Biochemist: This site on the YtkA-like domain-containing protein mixes strand backbone, greasy side chains and charges of both signs. How can a minibinder cover it and repay the polar groups for the water they lose?

The target: MVKNFLFLSIASLMVLSACSTEEKTSDCSNTLVPIEIDSGYDLSEPKPNEEVNFSTTITHEGLPVETANQVEFEIWEHGNKEYHHLIEAPKAEPGVYQLDWTFEEDGVYYIYYHVTACNMHRMEKEMVIIGDVDVDAIISNPDTVNLEMGNIEHNNKKRDHSSH

The starting binder: MSEEEFVKKLYEEGKKVFKEFGMELKKVEKVGDSYWFWFEHKGNPQAFIFSSRDKDELFLRLRAYLKELQ

Modelled complex:
């Protein structure tokens, strides 16, 4: 009788220890609350040929989403109708996805953080100023007003040999 | 135009877009500051969520997303 009680106590401790060691993450069950994304990059004044770390943090009801369904970053230069880079961003930790990227020229660029998590697709757009440019002059013409379906590049390894 | 009218217009146009991809749009609604397009894909409920009133960009991005799902 005492041996069986001790054996049950060990099993109970193992279960409790497993539960207590895991970080809480969203179970995605509340479909009435949107996912939230918090996106940005690490350099305040990035220059050509500097590596920029782009990041998005994904939460649902204030908890990280352990693994997103898909995270892609779309990167293009202002006014480029024909070519946008679309790159799958790797997971860095639960709910955090990051991509290192290098721009070769001064310019005004954009990033769209595309996130699918909890079966919800959400995106956030940010302007990225690289180097020393007259931003107002550049953006006086509209960006991607007539982007056609299918003009987005899904694989850009050939054009991105500069950073690897 | 009211939000109700805008959501209705998103739904009517969105139905046509989903149909182009052999899919069915179930519902459009505003939740917080975002417009939710509800549909089913591979037996699972899904949403496309867009946080501005720019219809041209919305449908451009919706078409790109649905194409990737193919």
């Amino acid at each position: 009788m005492v041996k069986n009680f001790l054996f049950l106590s060990i099993a109970s401790l193992m279960v409790l220890s497993a539960c207590s060691t895991e970080e809480k993450t969203s179970d995605c069950s509340n479909t009435l609350v949107p996912i939230e994304i918090d996106s940005g990059y690490d350099l305040s004044e990035p220059k050509p040929n500097e590596e920029v770390n782009f990041s998005t943090t994904i939460t649902h009801e204030g908890l990280p989403v352990e693994t997103a369904n898909q995270v892609e970053f779309e990167i293009w230069e202002h006014g480029n109708k024909e070519y946008h880079h679309l790159i799958e961003a790797p997971k860095a930790e639960p709910g955090v996805y990051q991509l290192d990227w290098t721009f070769e020229e001064d310019g005004v660029y954009y990033i769209y953080y595309h996130v699918t998590a909890c079966n919800m697709h959400r995106m956030e757009k940010e302007m990225v100023i690289i180097g020393d440019v007259d931003v107002d002059a550049i953006i006086s013409n509209p960006d991607t007003v007539n982007l056609e379906m299918g003009n987005i590049e899904h694989n850009n390894k050939k054009r991105d040999h500069s950073s690897h | 135009m009211s939000e109700e009218e805008f959501v209705k217009k998103l739904y009517e146009e969105g139905k046509k877009v989903f149909k182009e991809f052999g899919m069915e749009l179930k519902k459009v609604e505003k939740v917080g500051d975002s417009y939710w397009f509800w549909f089913e894909h591979k037996g699972n409920p899904q949403a496309f969520i867009f946080s501005s009133r720019d219809k041209d960009e919305l449908f451009l991005r919706l078409r790109a997303y649905l194409k990737e799902l193919q």

Structural biologist: We can follow that through substitutions in the binder, comparing each variant with the reference, the best design so far. All structures and outcomes here are predicted, not measured.

Biochemist: What happens with W36Q and A64I together?

Structural biologist: Binder Trp36, on strand 2, lies against target Val33, Pro34 and Met120; binder Ala64, on helix 2, has no stable contact. The pair is predicted to be helpful and becomes the reference. Gln36 keeps only Pro34, Ile64 reaches target Ile152, and binder Ser34 loses its hydrogen bond to target Arg122. Neither substitution can be credited alone.

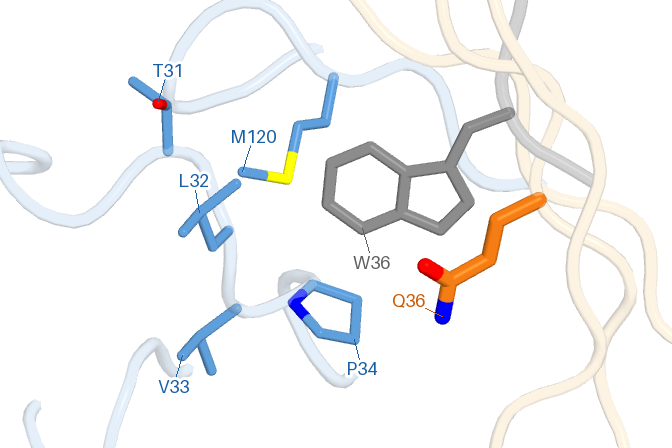
W36Q near target Val33, Pro34 and Met120, with the old side chain gray, the new one orange and target residues blue. In every panel, a dashed line is a polar contact in that particular model; the description keeps to bonds found in a majority of the models.

Biochemist: And F50Y with R63Y?

Structural biologist: Binder Phe50, on strand 3, rests on target Met123; binder Arg63, on helix 2, grazes target Met149. This variant is predicted to be harmful. Tyr50 adds a hydrogen bond to target Tyr112 and Tyr63 settles against Met149, while binder Ile64 leaves target Ile152. The contacts give no clear explanation.

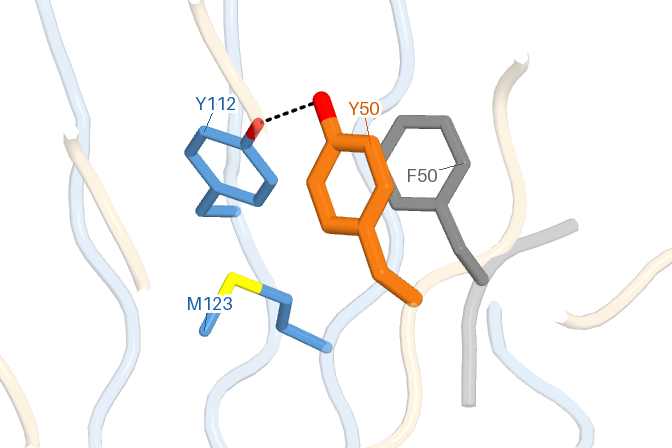
F50Y beside target Tyr112 and Met123.

Biochemist: What about E57W with K67W?

Structural biologist: On helix 2, binder Glu57 touches and hydrogen-bonds to target Tyr112 and forms a salt bridge with target Lys125; binder Lys67 brushes target Met149 and Gly150. The combination is predicted to be very harmful. Trp57 finds target Trp76, His84, Val145, Leu147 and the Asp143 backbone, and Trp67 meets Met149. The added packing may not repay the lost polar interactions.

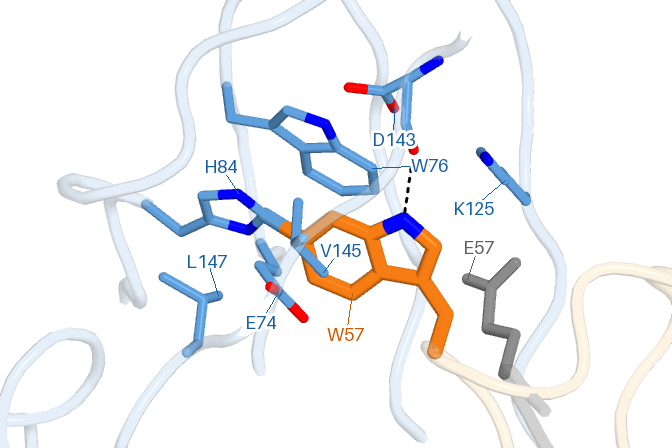
E57W among target Trp76, His84, Lys125, Val145 and Leu147.

Biochemist: And E57K alone?

Structural biologist: Reversing the charge beside target Tyr112 and Lys125 is predicted to be severely harmful. No reliable pose emerges, so repulsion from Lys125 is only a chemical inference.

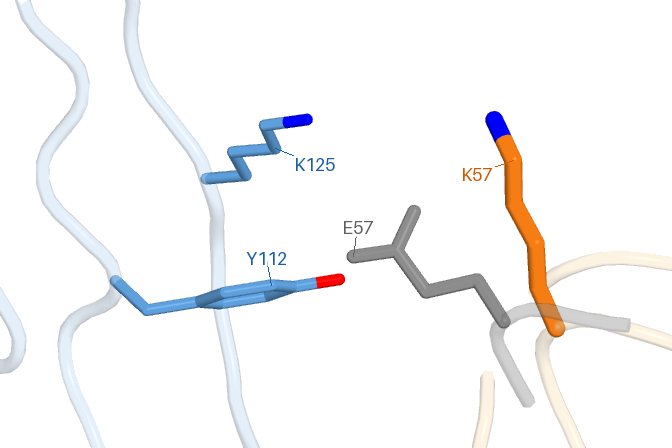
E57K with target Tyr112 and Lys125.

Biochemist: What does I49V do?

Structural biologist: Binder Ile49, on strand 3, pairs its backbone with target His121 and Met123 and nestles against target Pro34, Met120 and Arg122. Shortening it is predicted to be harmful. Valine keeps the backbone bonds and Arg122 but loses Pro34 and Met120, suggesting that the extra carbon fills useful space.

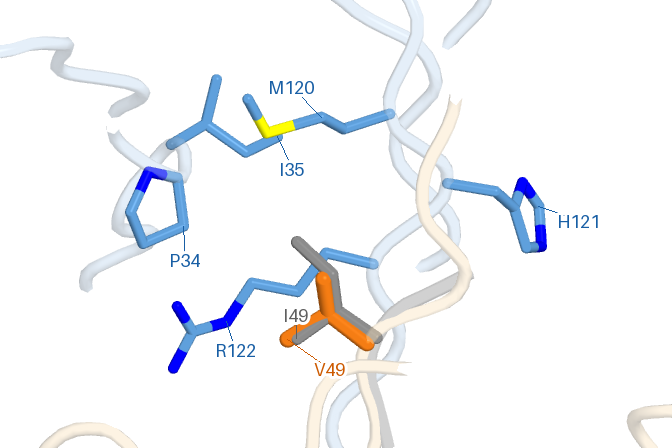
I49V near target Pro34, Met120 and Arg122.

Biochemist: How about R61V?

Structural biologist: Binder Arg61, on helix 2, forms a salt bridge with target Glu74 and lies along target Tyr112 and Met123. Valine is predicted to be very harmful. It retains both packing partners, so the missing salt bridge is the likely cost.

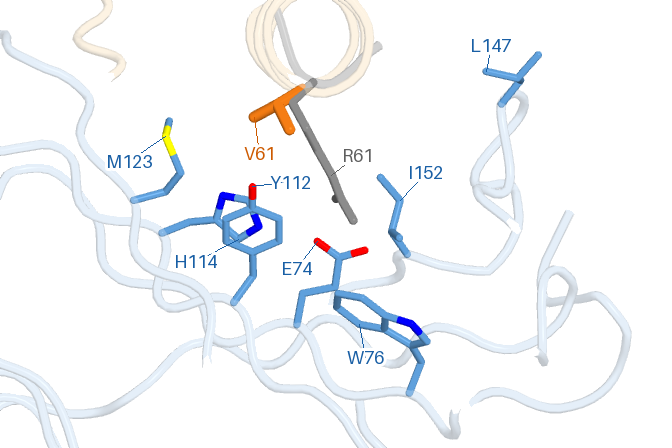
R61V with target Glu74, Tyr112 and Met123.

Biochemist: And I49Q?

Structural biologist: Replacing the isoleucine against target Pro34, Met120 and Arg122 is predicted to be strongly harmful. Gln49 preserves the backbone pairing and hydrogen-bonds to Arg122, but loses Pro34 and Met120. A polar amide probably suits this greasy spot even less than valine does.

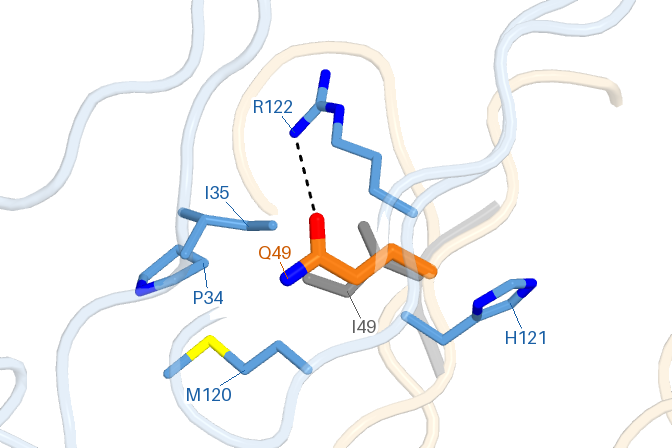
I49Q near target Pro34, Met120 and Arg122.

Biochemist: What comes of Y65M?

Structural biologist: Binder Tyr65, on helix 2, leans on target His121. The substitution is predicted to be harmful. Met65 still touches His121, and binder Gln46 gains a hydrogen bond there, but binder Phe48 and Ile49 lose their packing against target His121 and Met120, respectively. The ring may support its neighbours.

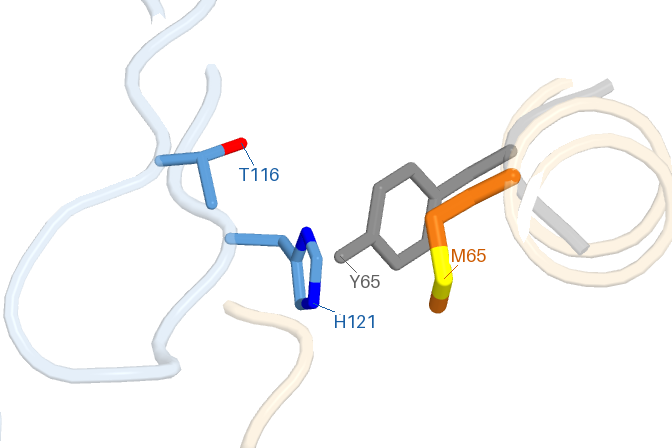
Y65M beside target Thr116 and His121.

Biochemist: And F21I?

Structural biologist: Binder Phe21, on helix 1, makes no lasting target contact. Isoleucine is predicted to be neutral, so the reference stands. It makes none either, which probably explains the indifference.

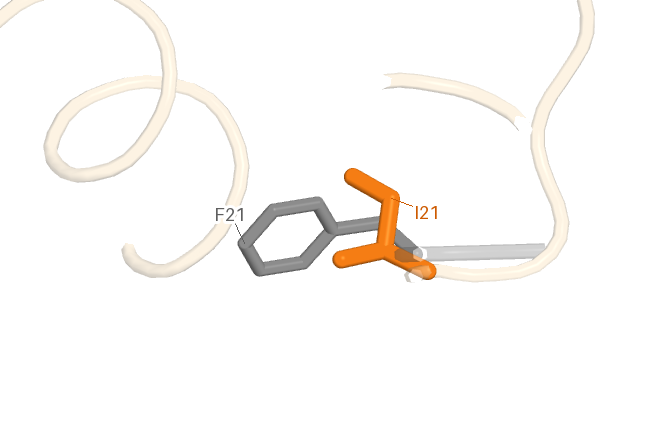
F21I, with the old binder laid onto the new pose and no target residue near enough to draw.

Biochemist: What about L60W?

Structural biologist: Binder Leu60, on helix 2, touches target Leu147. The swap is predicted to be harmless, without benefit, and is not kept. Trp60 spreads over target Val145, Asn146 and Leu147 and hydrogen-bonds to the Leu147 backbone, while binder Ile64 loses target Ile152. Gains and losses may cancel.

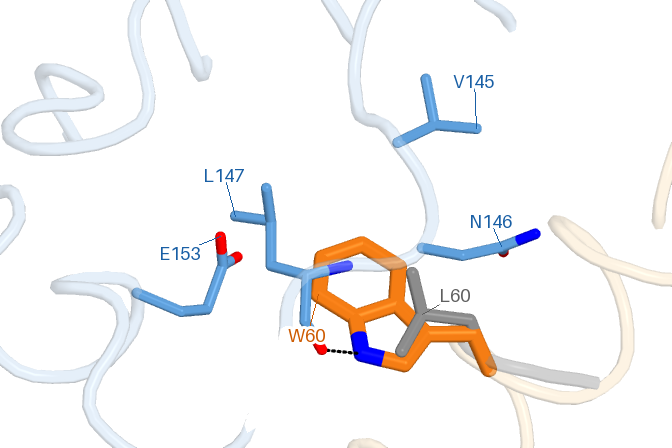
L60W beside target Val145, Asn146 and Leu147.

Biochemist: And L60S?

Structural biologist: Giving up the leucine against target Leu147 is predicted to be neutral too. Ser60 only skims target Met149, and binder Ile64 again loses target Ile152. With large and small residues faring alike, this position probably contributes little. Leucine stays.

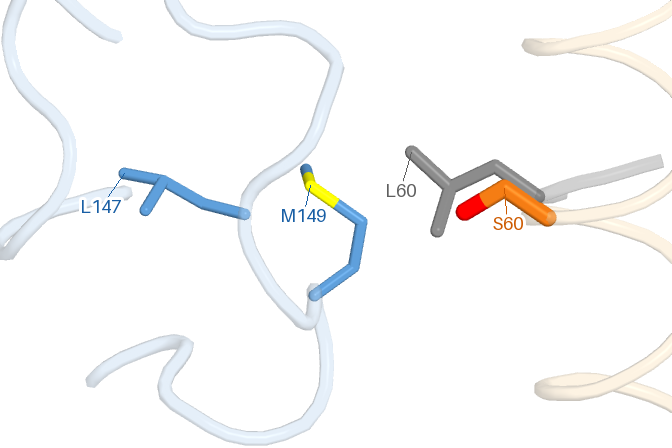
L60S near target Leu147 and Met149.

Biochemist: How does F50Y fare with E57I?

Structural biologist: Binder Phe50 contacts target Met123, and binder Glu57 engages target Tyr112 and Lys125. Together the substitutions are predicted to be very harmful. Both new residues touch Tyr112, Tyr50 with a hydrogen bond, but the salt bridge goes, the binder shifts, and its Ala47 loses a backbone bond to target Asn119. Either substitution could contribute.

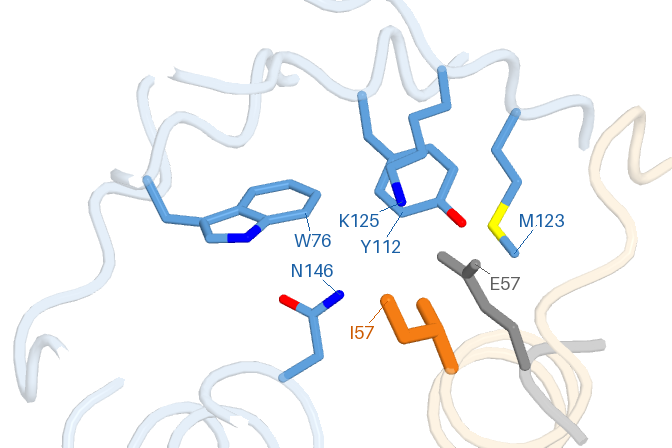
E57I with target Tyr112, Met123 and Lys125.

Biochemist: What does V31H do?

Structural biologist: Binder Val31, on strand 1, scarcely reaches target Pro34. Histidine is predicted to be helpful and joins W36Q and A64I in the reference. His31 sits against Pro34, and binder Trp38 gains target Val33, although binder Ile64 loses target Ile152. A flat ring against proline plausibly improves the fit along this loop.

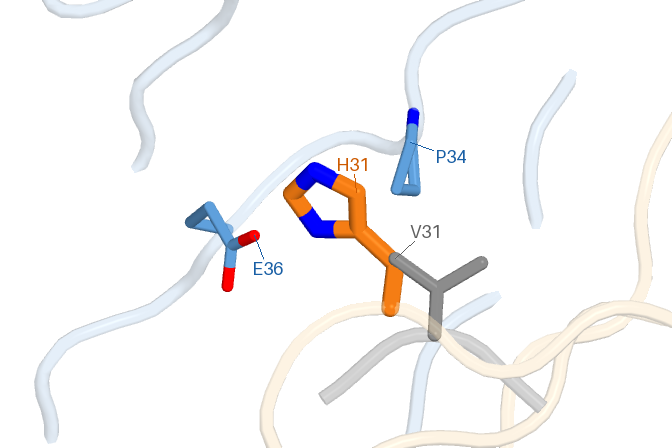
V31H beside target Pro34 and Glu36.

Biochemist: And D33K?

Structural biologist: Binder Asp33, in a loop, forms a salt bridge with target Arg122. The reversal is predicted to be harmless but no improvement, so Asp33 stays. Lys33 finds no regular partner; perhaps water competes well enough to make that bridge worth little.

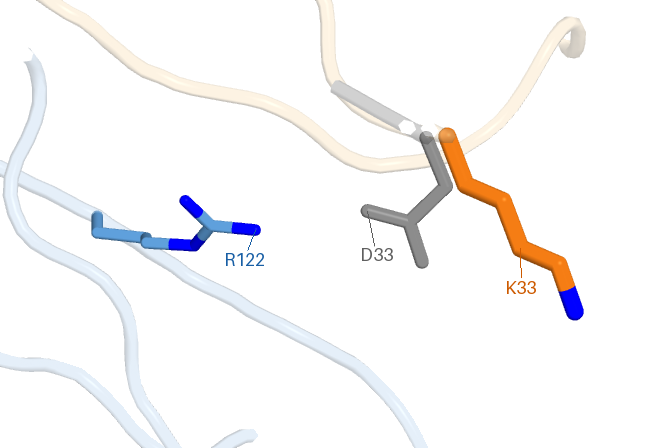
D33K with target Arg122.

Biochemist: What about Q36R with E57Y?

Structural biologist: Binder Gln36 touches target Pro34, while binder Glu57 holds target Tyr112 and Lys125. This pair is predicted to be severely harmful. Arg36 adds a salt bridge to target Glu36 but approaches the positive target Arg122. Tyr57 hydrogen-bonds to target Glu74 instead of Tyr112. The binder moves, and its His31 and Trp38 lose loop contacts. Repulsion or the missing carboxylate could be responsible.

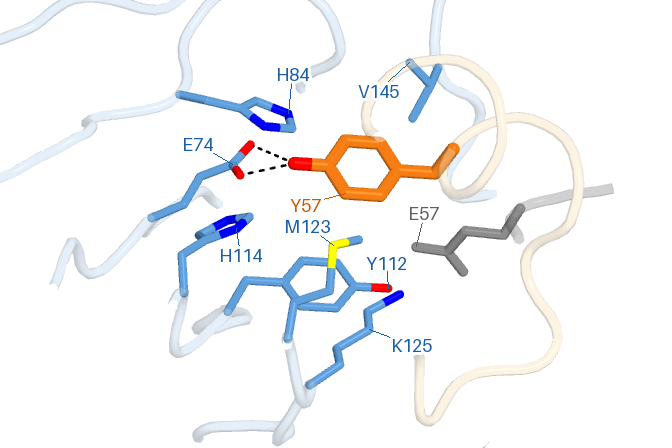
E57Y among target Glu74, Tyr112, Met123 and Lys125.

Biochemist: And E57D?

Structural biologist: Shortening the acid that meets target Tyr112 and Lys125 is predicted to be neutral, leaving the reference unchanged. Asp57 keeps the Tyr112 packing and hydrogen bond without the salt bridge, and binder Phe50 loses target Met123. A carboxylate at Tyr112 seems to matter more than reaching Lys125.

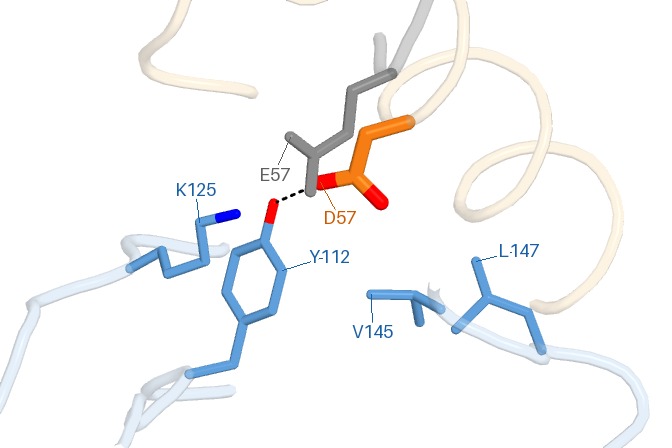
E57D beside target Tyr112 and Lys125.

Biochemist: What happens with A47V?

Structural biologist: Binder Ala47, on strand 3, makes backbone hydrogen bonds to target Asn119 and His121 and touches target Met120. Valine there is predicted to be very harmful. It keeps His121 and Met120, but the Asn119 bond disappears, and binder His31 and Trp38 lose packing. The branched side chain probably crowds the paired strands.

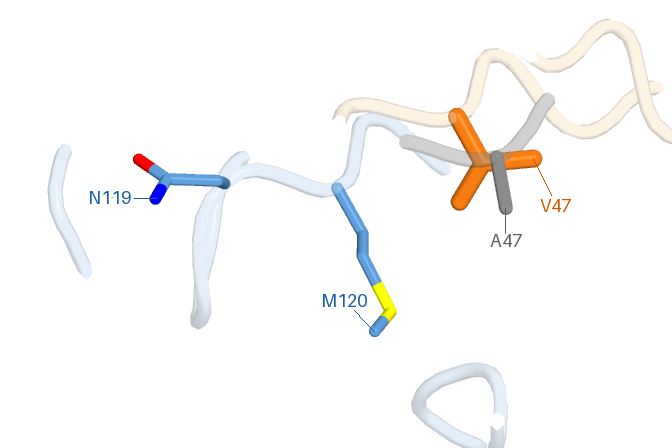
A47V beside target Asn119 and Met120.

Biochemist: And E57I by itself?

Structural biologist: Removing the carboxylate at target Tyr112 and Lys125 this way is predicted to be harmful. Ile57 contacts target Trp76, Tyr112 and Val145 in a shifted pose. Binder Ser51 gains a backbone bond to target Met123, but binder His31 and Gln36 leave target Pro34. Again, packing appears unable to replace the acid.

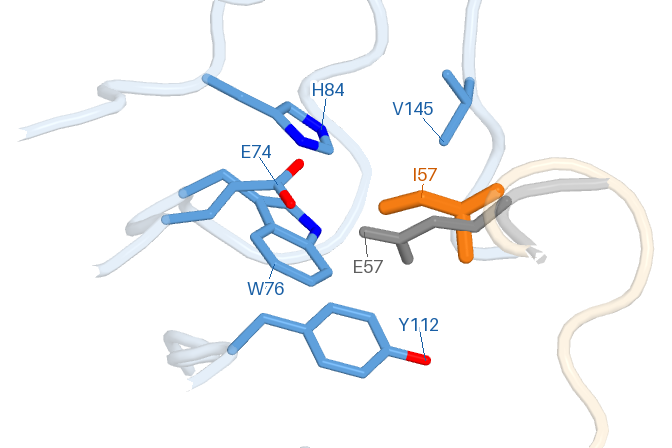
E57I near target Trp76, Tyr112 and Val145, with the old binder laid onto the new pose.

Biochemist: How about W38F with I49R?

Structural biologist: Binder Trp38, on strand 2, covers target Thr31 through Pro34 and Met120; binder Ile49 lies against target Pro34, Met120 and Arg122. The variant is predicted to be strongly harmful. Its placement is too uncertain to read contacts. A smaller ring and a positive charge near Arg122 are both plausible causes.

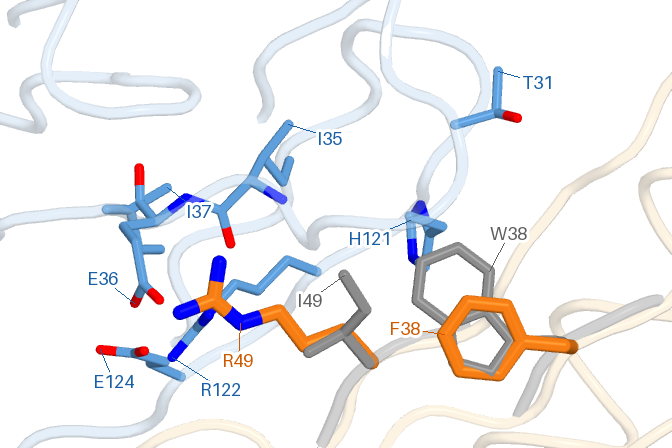
I49R and W38F near target Thr31, His121 and Arg122, with the variant laid onto the earlier design's pose.

Biochemist: Which design is best overall?

Structural biologist: The one carrying V31H, W36Q and A64I, predicted to be far better than the start, with a confidently modelled interface.

Its sequence: MSEEEFVKKLYEEGKKVFKEFGMELKKVEKHGDSYQFWFEHKGNPQAFIFSSRDKDELFLRLRIYLKELQ

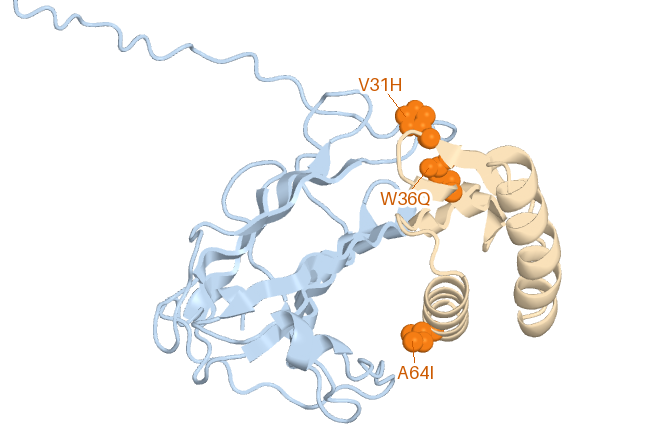
The final complex, with the target pale blue, the binder pale orange and side chains differing from the start as orange spheres.

Biochemist: So what does this target want from a binder?

Structural biologist: The predictions favor a strand paired with target Asn119, His121 and Met123, carrying a small Ala47 and a hydrophobic Ile49. On the binder's helix, they favor an acid at 57 for target Tyr112, Arg61 for target Glu74, and aromatic Tyr65 by target His121. Binder His31 and Trp38 cover the target's Pro34 loop, though no variant isolates Trp38. Binder positions 21, 33 and 60 look tolerant. The things to avoid are bulk at 47, shorter or polar residues at 49, and loss of the charge at 57 or 61, even where a replacement offers more packing.